# Tracing a nanobody interface on a DUF4387 domain-containing protein

The target is a DUF4387 domain-containing protein: MKAKKLGELAKTIRSKNAGVNKITFDIIFRDRATYEAVKLSRAITRASMAALYGIGQERISDFVEYDPGLAIKFTIFRRAPSGSAGDGDIFGAQQYAPLLDVPVMLRTTHP

The starting nanobody is: QVQLVESGGGLVQPGRSLRLSCAASGYDISNRYMAWYRQAPGKQRELVASITADGTTQYADSVKGRFTISRDNGKNTVYLQMNSLKPEDTAVYYCNVVGRGYWGQGTQVTVSS

Backbone model:
């Protein structure tokens, strides 16, 4: 069994500013089977996203598995500007880029 | 400048153990999403194990129950304890900061009878 990259599995990965000190990330999948498989893998959780961005879990203000949209959404509260020393925030225009390489362990589904 | 340095590889007989280390400099990995990958000759690089800041782990099925990923935040180091090694585990093992593109140079593990 091999891991696939989240960027290969998602239809859309994007980020947007939300208010003054928040950024929202959307991970949108092409079909329900992929969405459910990624949820089952637990590759995308509060804990893993906090670790991916080098922040404490308390800085994840929202985390939602939005079934009707086949999407996982989360919001981080930014305490320091992008690129600040010692904070580990993502740099500049690559806010969503760390998500592309998240390894997802997919289980094989039998007929 | 960021460097990840893997160590602890070697030539061992099947059934033996090795402990790999990944020491970072120029970058604090203590609360990062970290992974070990391996690549055998002629094969694609594959995930072996990963660990989040809170200690949640993932393992490839081929190593589950035999390998353990861990971290020592005080030493800015991630480890891979590899028990019950098999010839199929022969590969170069790489440490990686998930999502940041930082890789080590790799350490060779060879399991041969």
């Amino acid at each position: 069994m091999k891991a696939k990259k989240l960027g290969e599995l998602a239809k859309t990965i994007r980020s947007k500013n939300a208010g003054v000190n928040k950024i929202t990330f959307d991970i949108i999948f092409r079909d329900r089977a992929t969405y459910e498989a990624v949820k089952l893998s637990r590759a995308i959780t509060r804990a893993s996203m906090a670790a991916l961005y080098g922040i404490g879990q308390e800085r994840i203000s929202d985390f939602v598995e939005y079934d009707p949209g086949l999407a996982i959404k989360f919001t981080i509260f930014r305490r320091a500007p992008s690129g600040s020393a010692g904070d580990g925030d993502i740099f500049g225009a690559q806010q969503y880029a760390p998500l592309l390489d998240v390894p997802v362990m997919l289980r094989t589904t039998h007929p | 400048q960021v460097q990840l340095v893997e160590s602890g590889g070697g030539l061992v007989q099947p059934g033996r153990s090795l402990r790999l280390s990944c020491a970072a400099s120029g970058y604090d990995i203590s609360n990062r999403y970290m992974a070990w990958y391996r690549q055998a000759p002629g094969k694609q690089r594959e995930l072996v194990a990963s660990i989040t800041a809170d200690g949640t782990t993932q393992y490839a099925d081929s190593v589950k129950g035999r390998f353990t990923i861990s971290r020592d935040n005080g030493k800015n180091t991630v480890y891979l304890q590899m028990n019950s090694l098999k010839p199929e585990d022969t590969a170069v093992y790489y440490c990686n900061v998930v999502g940041r593109g930082y890789w080590g140079q790799g350490t060779q593990v060879t399991v041969s009878s």

All structures and binding outcomes described here are inferred by computation, not measured.

## Positions in CDR2 and CDR3

The first candidate carries p.Tyr59Leu in CDR2, the binder's second complementarity-determining region (numbering is sequential along each chain). In its presence, predicted binding appears essentially unaffected. Neither this candidate nor the starting design can be placed reliably on the target, so there are no contacts to compare. The starting design remains the incumbent, the best design so far, on which the next candidate is built.

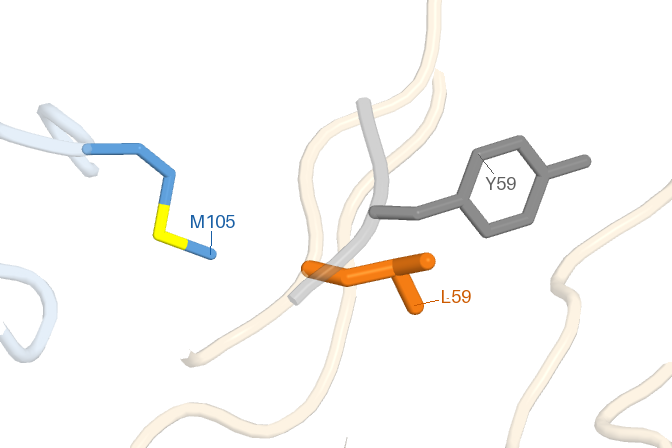
The site of p.Tyr59Leu is shown with target Met105, with the old side chain in gray, the new one in orange and the target in blue. Only one of the repeated predictions is pictured each time, with dashes for its possible hydrogen bonds; the discussion ignores those that don't recur across predictions.

According to the structural model, p.Arg100Leu in CDR3 decreases binding to the target. A positively charged hydrogen-bond donor gives way to a hydrocarbon side chain, but the pose is uncertain before and after, so no particular interaction explains the decline. The binder keeps Arg100.

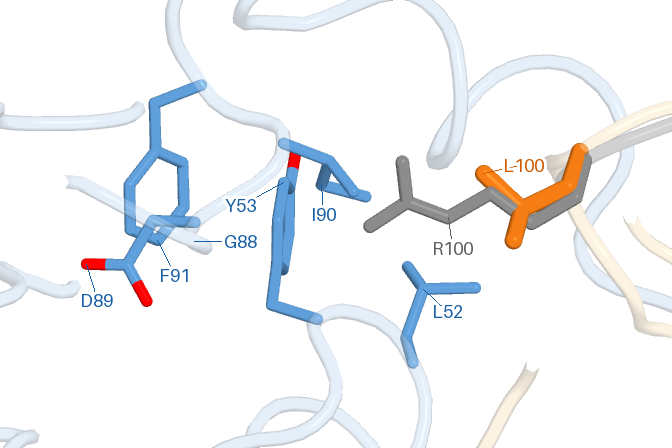
The site of p.Arg100Leu is shown with target Leu52, Tyr53, Asp89 and Ile90.

The binder bearing p.Asp54Gly in CDR2 is predicted to underperform the incumbent. Glycine removes a negative charge and allows the backbone more freedom. Either could matter, and without a dependable pose for either design the cause stays open. The substitution is dropped.

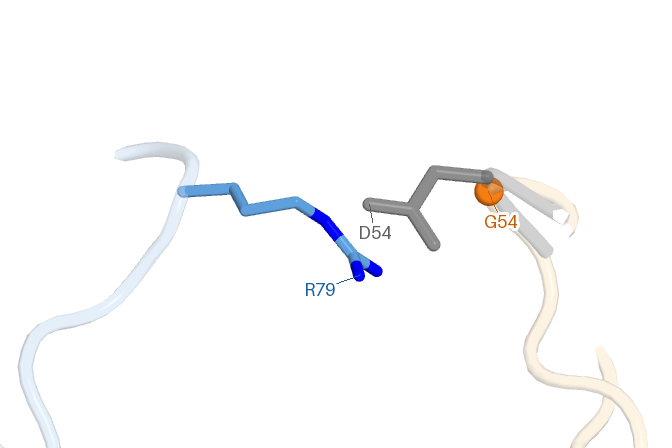
The site of p.Asp54Gly is shown with target Arg79, the earlier binder overlaid on the candidate's pose.

The p.Tyr59Ile variant is a stronger predicted binder than the incumbent and replaces it. A credible pose now emerges, in which binder Ile59 in CDR2 only grazes target Met105. So slight a contact hardly explains the gain. Since leucine made no clear difference here, isoleucine's branching close to the backbone may favor a useful local shape.

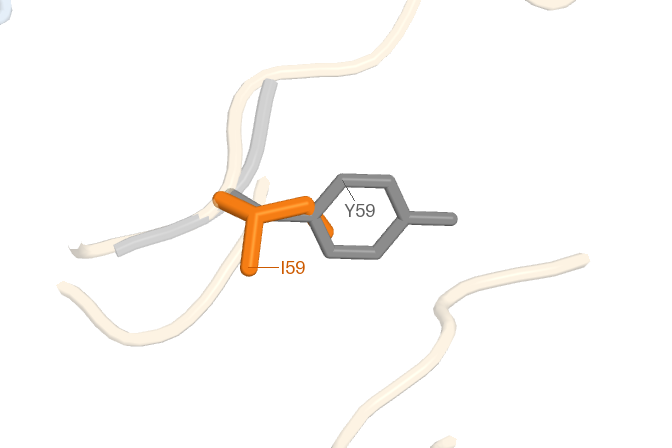
The old and new side chains of p.Tyr59Ile are shown.

## The surface around target Leu52 and Met105

For p.Val98Leu with p.Arg100Asn in CDR3, the model output is severely impaired binding. In the incumbent, binder Val98 rests against target Leu52 and Pro103, and binder Arg100 against target Ile90. The candidate has no reliable pose and is discarded. The larger leucine might crowd its neighbors, or the shorter asparagine might fall short of its partner, but the effects cannot be separated.

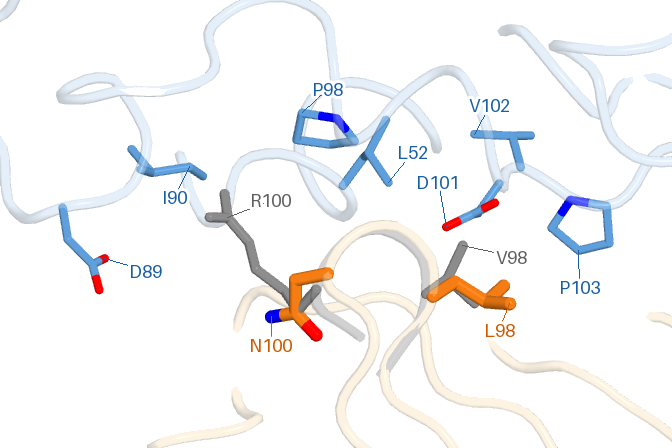
Overlaid on the earlier pose, p.Val98Leu and p.Arg100Asn appear with target Leu52, Ile90 and Pro103.

Predicted engagement of the target by the p.Tyr33Met variant wanes sharply. Binder Tyr33, in CDR1, lies against target Ala51 and Leu52, a nonpolar patch on a helix. Methionine is hydrophobic too, yet the pose becomes uncertain, suggesting that hydrophobicity alone is not enough here. Tyrosine stays.

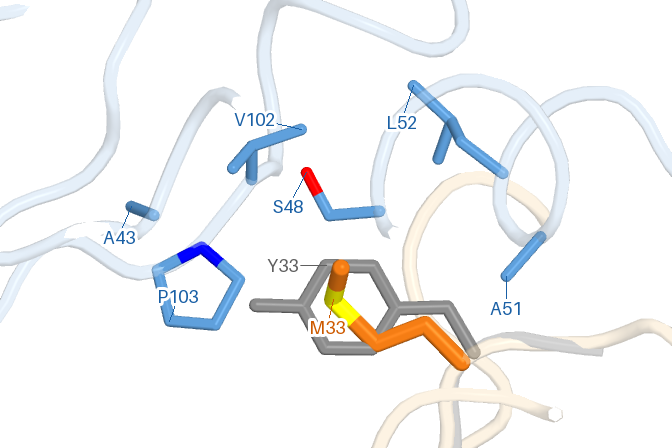
The site of p.Tyr33Met is shown with target Ala51, Leu52 and Pro103.

In the presence of p.Gln58Asp in CDR2, modelled binding appears greatly diminished. Binder Gln58 leans on target Met105, whereas the aspartate candidate cannot be confidently placed and is set aside. A shorter, charged side chain is plausibly a poor partner for methionine, which offers little compensation for stripping water from a carboxylate.

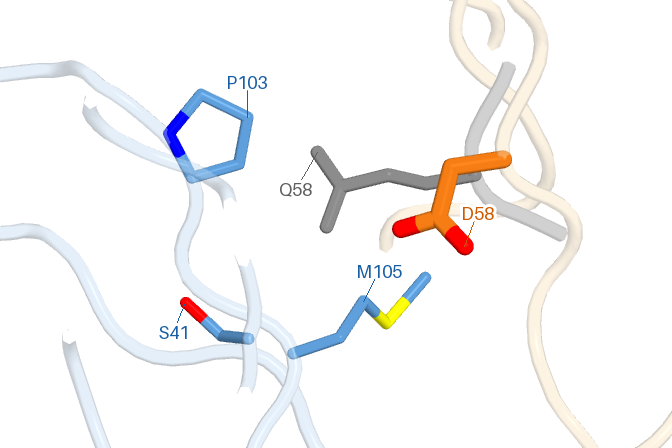
Overlaid on the earlier pose, p.Gln58Asp appears with target Ser41, Pro103 and Met105.

According to the structural model, p.Thr52Ala in CDR2 with p.Gly99Ala in CDR3 leaves binding about the same. Binder Ala52 keeps threonine's contact with target Ser48. Binder Ala99 settles against target Pro98, where glycine only brushed target Leu52, Pro98 and Asp101.

Elsewhere, binder Tyr33 gains a hydrogen bond to the backbone of target Ala43 and a contact with target Ser48, while binder Thr56 meets target Arg42. Added contacts need not add up to a better design, and neither substitution is carried forward.

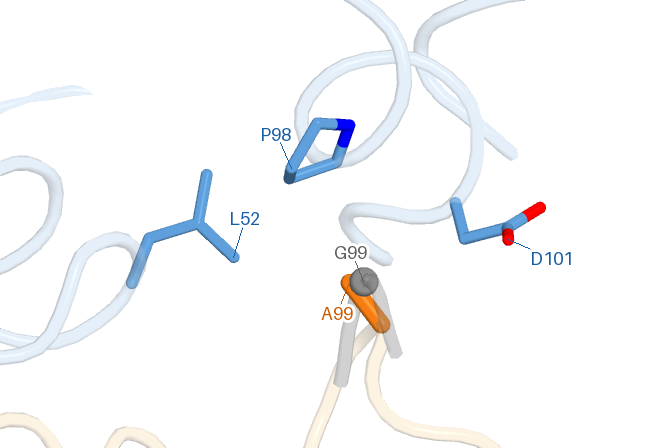
The site of p.Gly99Ala is shown with target Leu52, Pro98 and Asp101.

The binder bearing p.Gln58Tyr is predicted to fall far behind the incumbent. The pose that held binder Gln58 against target Met105 is no longer well defined. With both a short acid and a bulky ring faring badly, this CDR2 position may depend on glutamine's reach and neutral amide, and glutamine is retained.

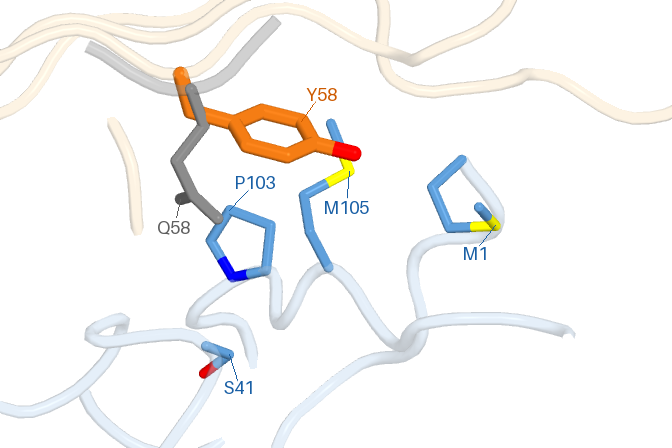
Overlaid on the earlier pose, p.Gln58Tyr appears with target Met1, Ser41 and Met105.

## The loops facing target Ala47 to Ile55

The variant combining p.Tyr33Phe in CDR1 and p.Gly99Met in CDR3 is a much weaker predicted binder and is not kept. Before, binder Tyr33 sits on target Ala51 and Leu52, and binder Gly99 skims target Leu52, Pro98 and Asp101; afterward, no convincing pose remains. The lost hydroxyl, the bulk added in place of glycine, or both could be responsible.

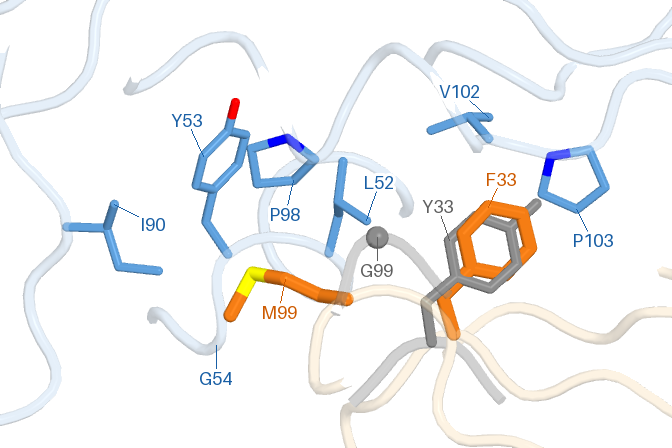
The sites of p.Tyr33Phe and p.Gly99Met are shown with target Leu52, Pro98 and Pro103.

For p.Tyr33Phe with p.Thr52Lys, the model output is heavily impaired binding and an unresolved pose, so the incumbent stands. Binder Thr52 fits against target Ser48, where a long, charged lysine may be hard to accommodate. Phenylalanine is common to this candidate and the previous one, but neither tests it alone, so it cannot be singled out.

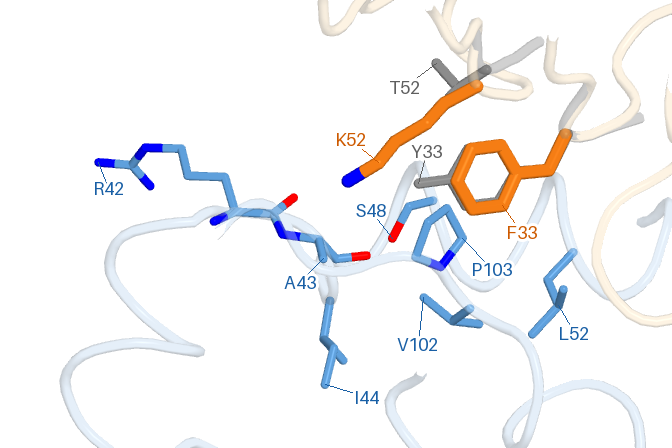
Overlaid on the earlier pose, p.Tyr33Phe and p.Thr52Lys appear with target Ala43, Ser48 and Leu52.

Computed engagement by the p.Tyr33Lys variant drops steeply. Tyrosine's contacts with target Ala51 and Leu52 give way to an uncertain pose, and the candidate is rejected. Lysine brings a charge to a nonpolar patch and, like methionine, has a flexible chain that may be costly to hold still.

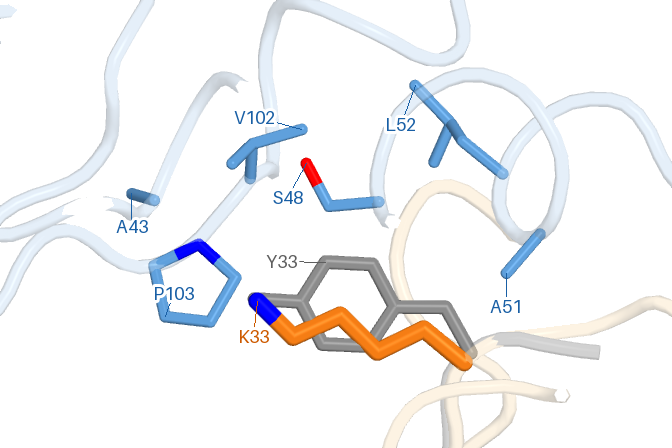
Overlaid on the earlier pose, p.Tyr33Lys appears with target Ala51, Leu52 and Pro103.

In the presence of p.Asn31Leu and p.Arg32Tyr in CDR1, predicted binding appears enhanced, and both enter the incumbent. Binder Asn31 made only glancing contact with target Ala51 and Gly54, whereas Leu31 lies against target Gly54 and Ile55. Binder Tyr32 preserves arginine's contact with target Gly54 and adds target Tyr53. Glycine leaves the target backbone accessible, and covering it and its hydrophobic neighbors may explain the gain. The credit belongs to the pair.

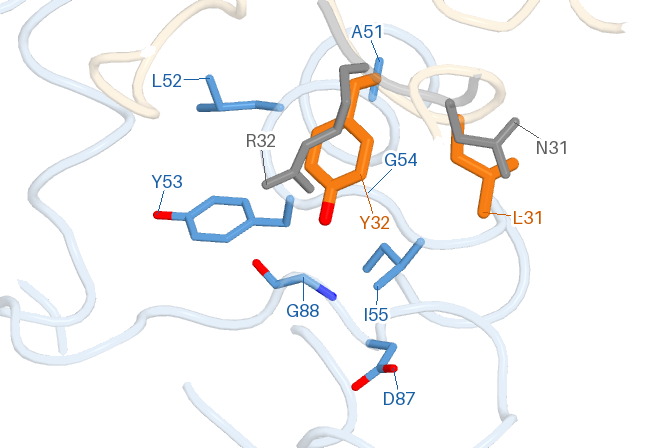
The sites of p.Asn31Leu and p.Arg32Tyr are shown with target Tyr53, Gly54 and Ile55.

According to the structural model, p.Thr52Val in CDR2 increases binding, giving a new incumbent. Valine has nearly threonine's shape, with a methyl in place of the hydroxyl. It keeps the contact with target Ser48 and also reaches target Ala47. A compact, branched, nonpolar group seems to suit this helical surface, although the earlier alanine and lysine are imperfect comparisons because each came with another substitution.

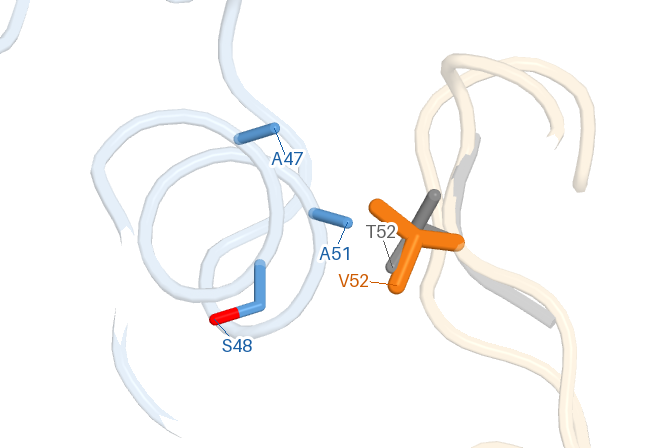
The site of p.Thr52Val is shown with target Ala47, Ser48 and Ala51.

The binder bearing p.Tyr33Asn and p.Gln58Met is predicted to underperform the incumbent by a wide margin. Binder Tyr33 by now forms a backbone-to-backbone hydrogen bond with target Ala51 and nestles against target Ala51, Leu52 and Pro103, while binder Gln58 still meets target Met105. The candidate lacks a trustworthy pose and is dropped. Asparagine offers little nonpolar surface and methionine lacks glutamine's amide, so either could contribute.

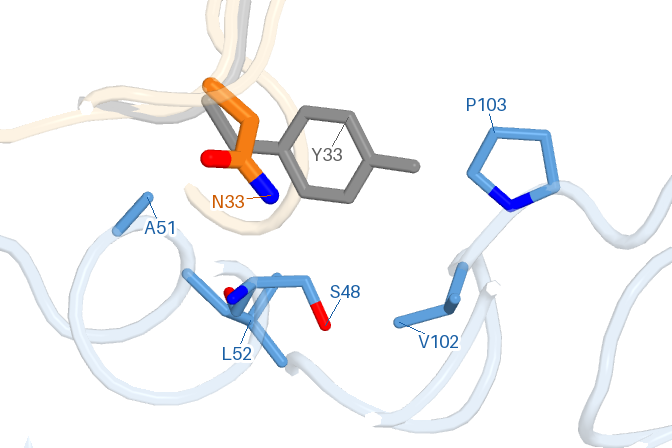
Overlaid on the earlier pose, p.Tyr33Asn appears with target Ala51, Leu52 and Pro103.

The variant with p.Leu31Ile in CDR1 and p.Gly99Ala in CDR3 is a far weaker predicted binder, and neither substitution is kept. Binder Ile31 holds on to target Gly54 but loses target Ile55. Binder Ala99 trades glycine's light touches for firmer contact with target Pro98, and binder Tyr33 and Val98 gain contacts with target Ser48 and Pro103, respectively.

Losing target Ile55 is a tempting explanation, since p.Gly99Ala appeared earlier without net harm. That was with a different partner substitution and incumbent, however, so the cause remains unassigned.

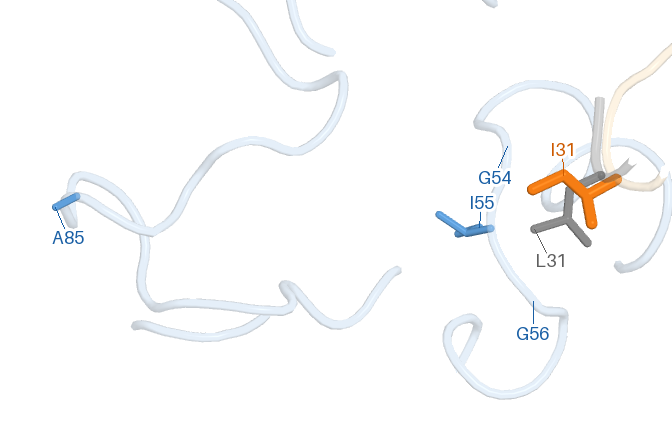
The site of p.Leu31Ile is shown with target Gly54, Ile55, Gly56 and Ala85.

For p.Gly99Met with p.Arg100Tyr in CDR3, the model output is strongly impaired binding. In the incumbent, binder Arg100 now hydrogen-bonds to the backbone of target Leu52 and Tyr53, while binder Gly99 lightly touches target Leu52, Pro98 and Asp101. The candidate finds no settled placement and is discarded. Removing arginine's donors or crowding the glycine site could each disturb the loop's fit.

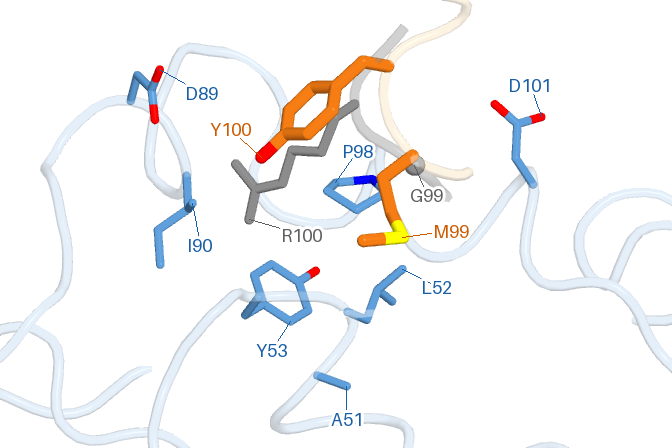
Overlaid on the earlier pose, p.Gly99Met and p.Arg100Tyr appear with target Leu52, Tyr53 and Pro98.

Predicted engagement by the p.Tyr33Leu variant intensifies, and it becomes the incumbent. Binder Leu33 retains the backbone hydrogen bond with target Ala51 and the packing against target Ala51 and Leu52, but gives up target Pro103. The contacts alone therefore do not explain the gain. Leucine may fit the helix more comfortably than an aromatic ring, while being less flexible than methionine and less polar than lysine or asparagine. A position that resists several substitutions can still have room to improve.

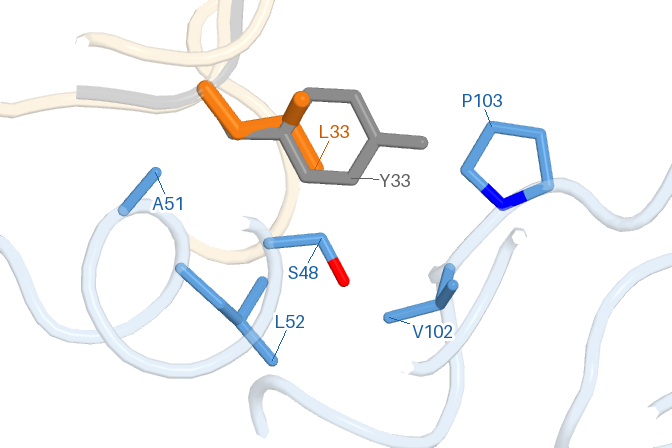
The site of p.Tyr33Leu is shown with target Ala51, Leu52 and Pro103.

## The interface as a whole

The best design overall carries p.Asn31Leu, p.Arg32Tyr, p.Tyr33Leu, p.Thr52Val and p.Tyr59Ile. It is predicted to bind far better than the starting nanobody, although confidence in its modelled interface is only moderate.

Its sequence is: QVQLVESGGGLVQPGRSLRLSCAASGYDISLYLMAWYRQAPGKQRELVASIVADGTTQIADSVKGRFTISRDNGKNTVYLQMNSLKPEDTAVYYCNVVGRGYWGQGTQVTVSS

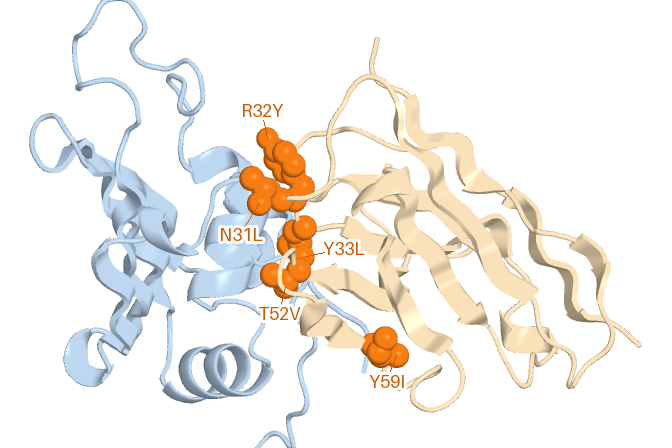
The whole complex is shown with the target in pale blue, the binder in pale orange and side chains that differ from the start as orange spheres.

The predictions favor a binder that covers target Ala47 to Ile55 with well-fitted, largely nonpolar side chains. In CDR1, that means Leu31 against target Gly54 and Ile55, paired with Tyr32 against target Gly54. Binder Leu33 covers target Ala51 and Leu52 and makes a backbone hydrogen bond to the former.

In CDR2, they favor compact Val52 against target Ala47 and Ser48, and isoleucine at binder position 59, whose benefit may be indirect. Binder Gln58 is worth keeping polar and uncharged, as it hydrogen-bonds to the backbone of target Ser41 while resting on target Met105.

The framework also takes part, though no candidate tests these positions. Binder Leu47 lies against target Ala3, Pro103 and Met105, and binder Asp61 forms a salt bridge with target Arg107. Binder Lys64 places a potentially repulsive positive charge near that same arginine.

The predictions argue against methionine or lysine at binder position 33, aspartate or tyrosine at 58 and, in the starting design, glycine at 54 or leucine at 100. They also favor leaving binder Val98, Gly99 and Arg100 in place, although most of that evidence comes from paired substitutions. Above all, they favor hydrophobic side chains of the particular shape each site accommodates over simply adding nonpolar bulk.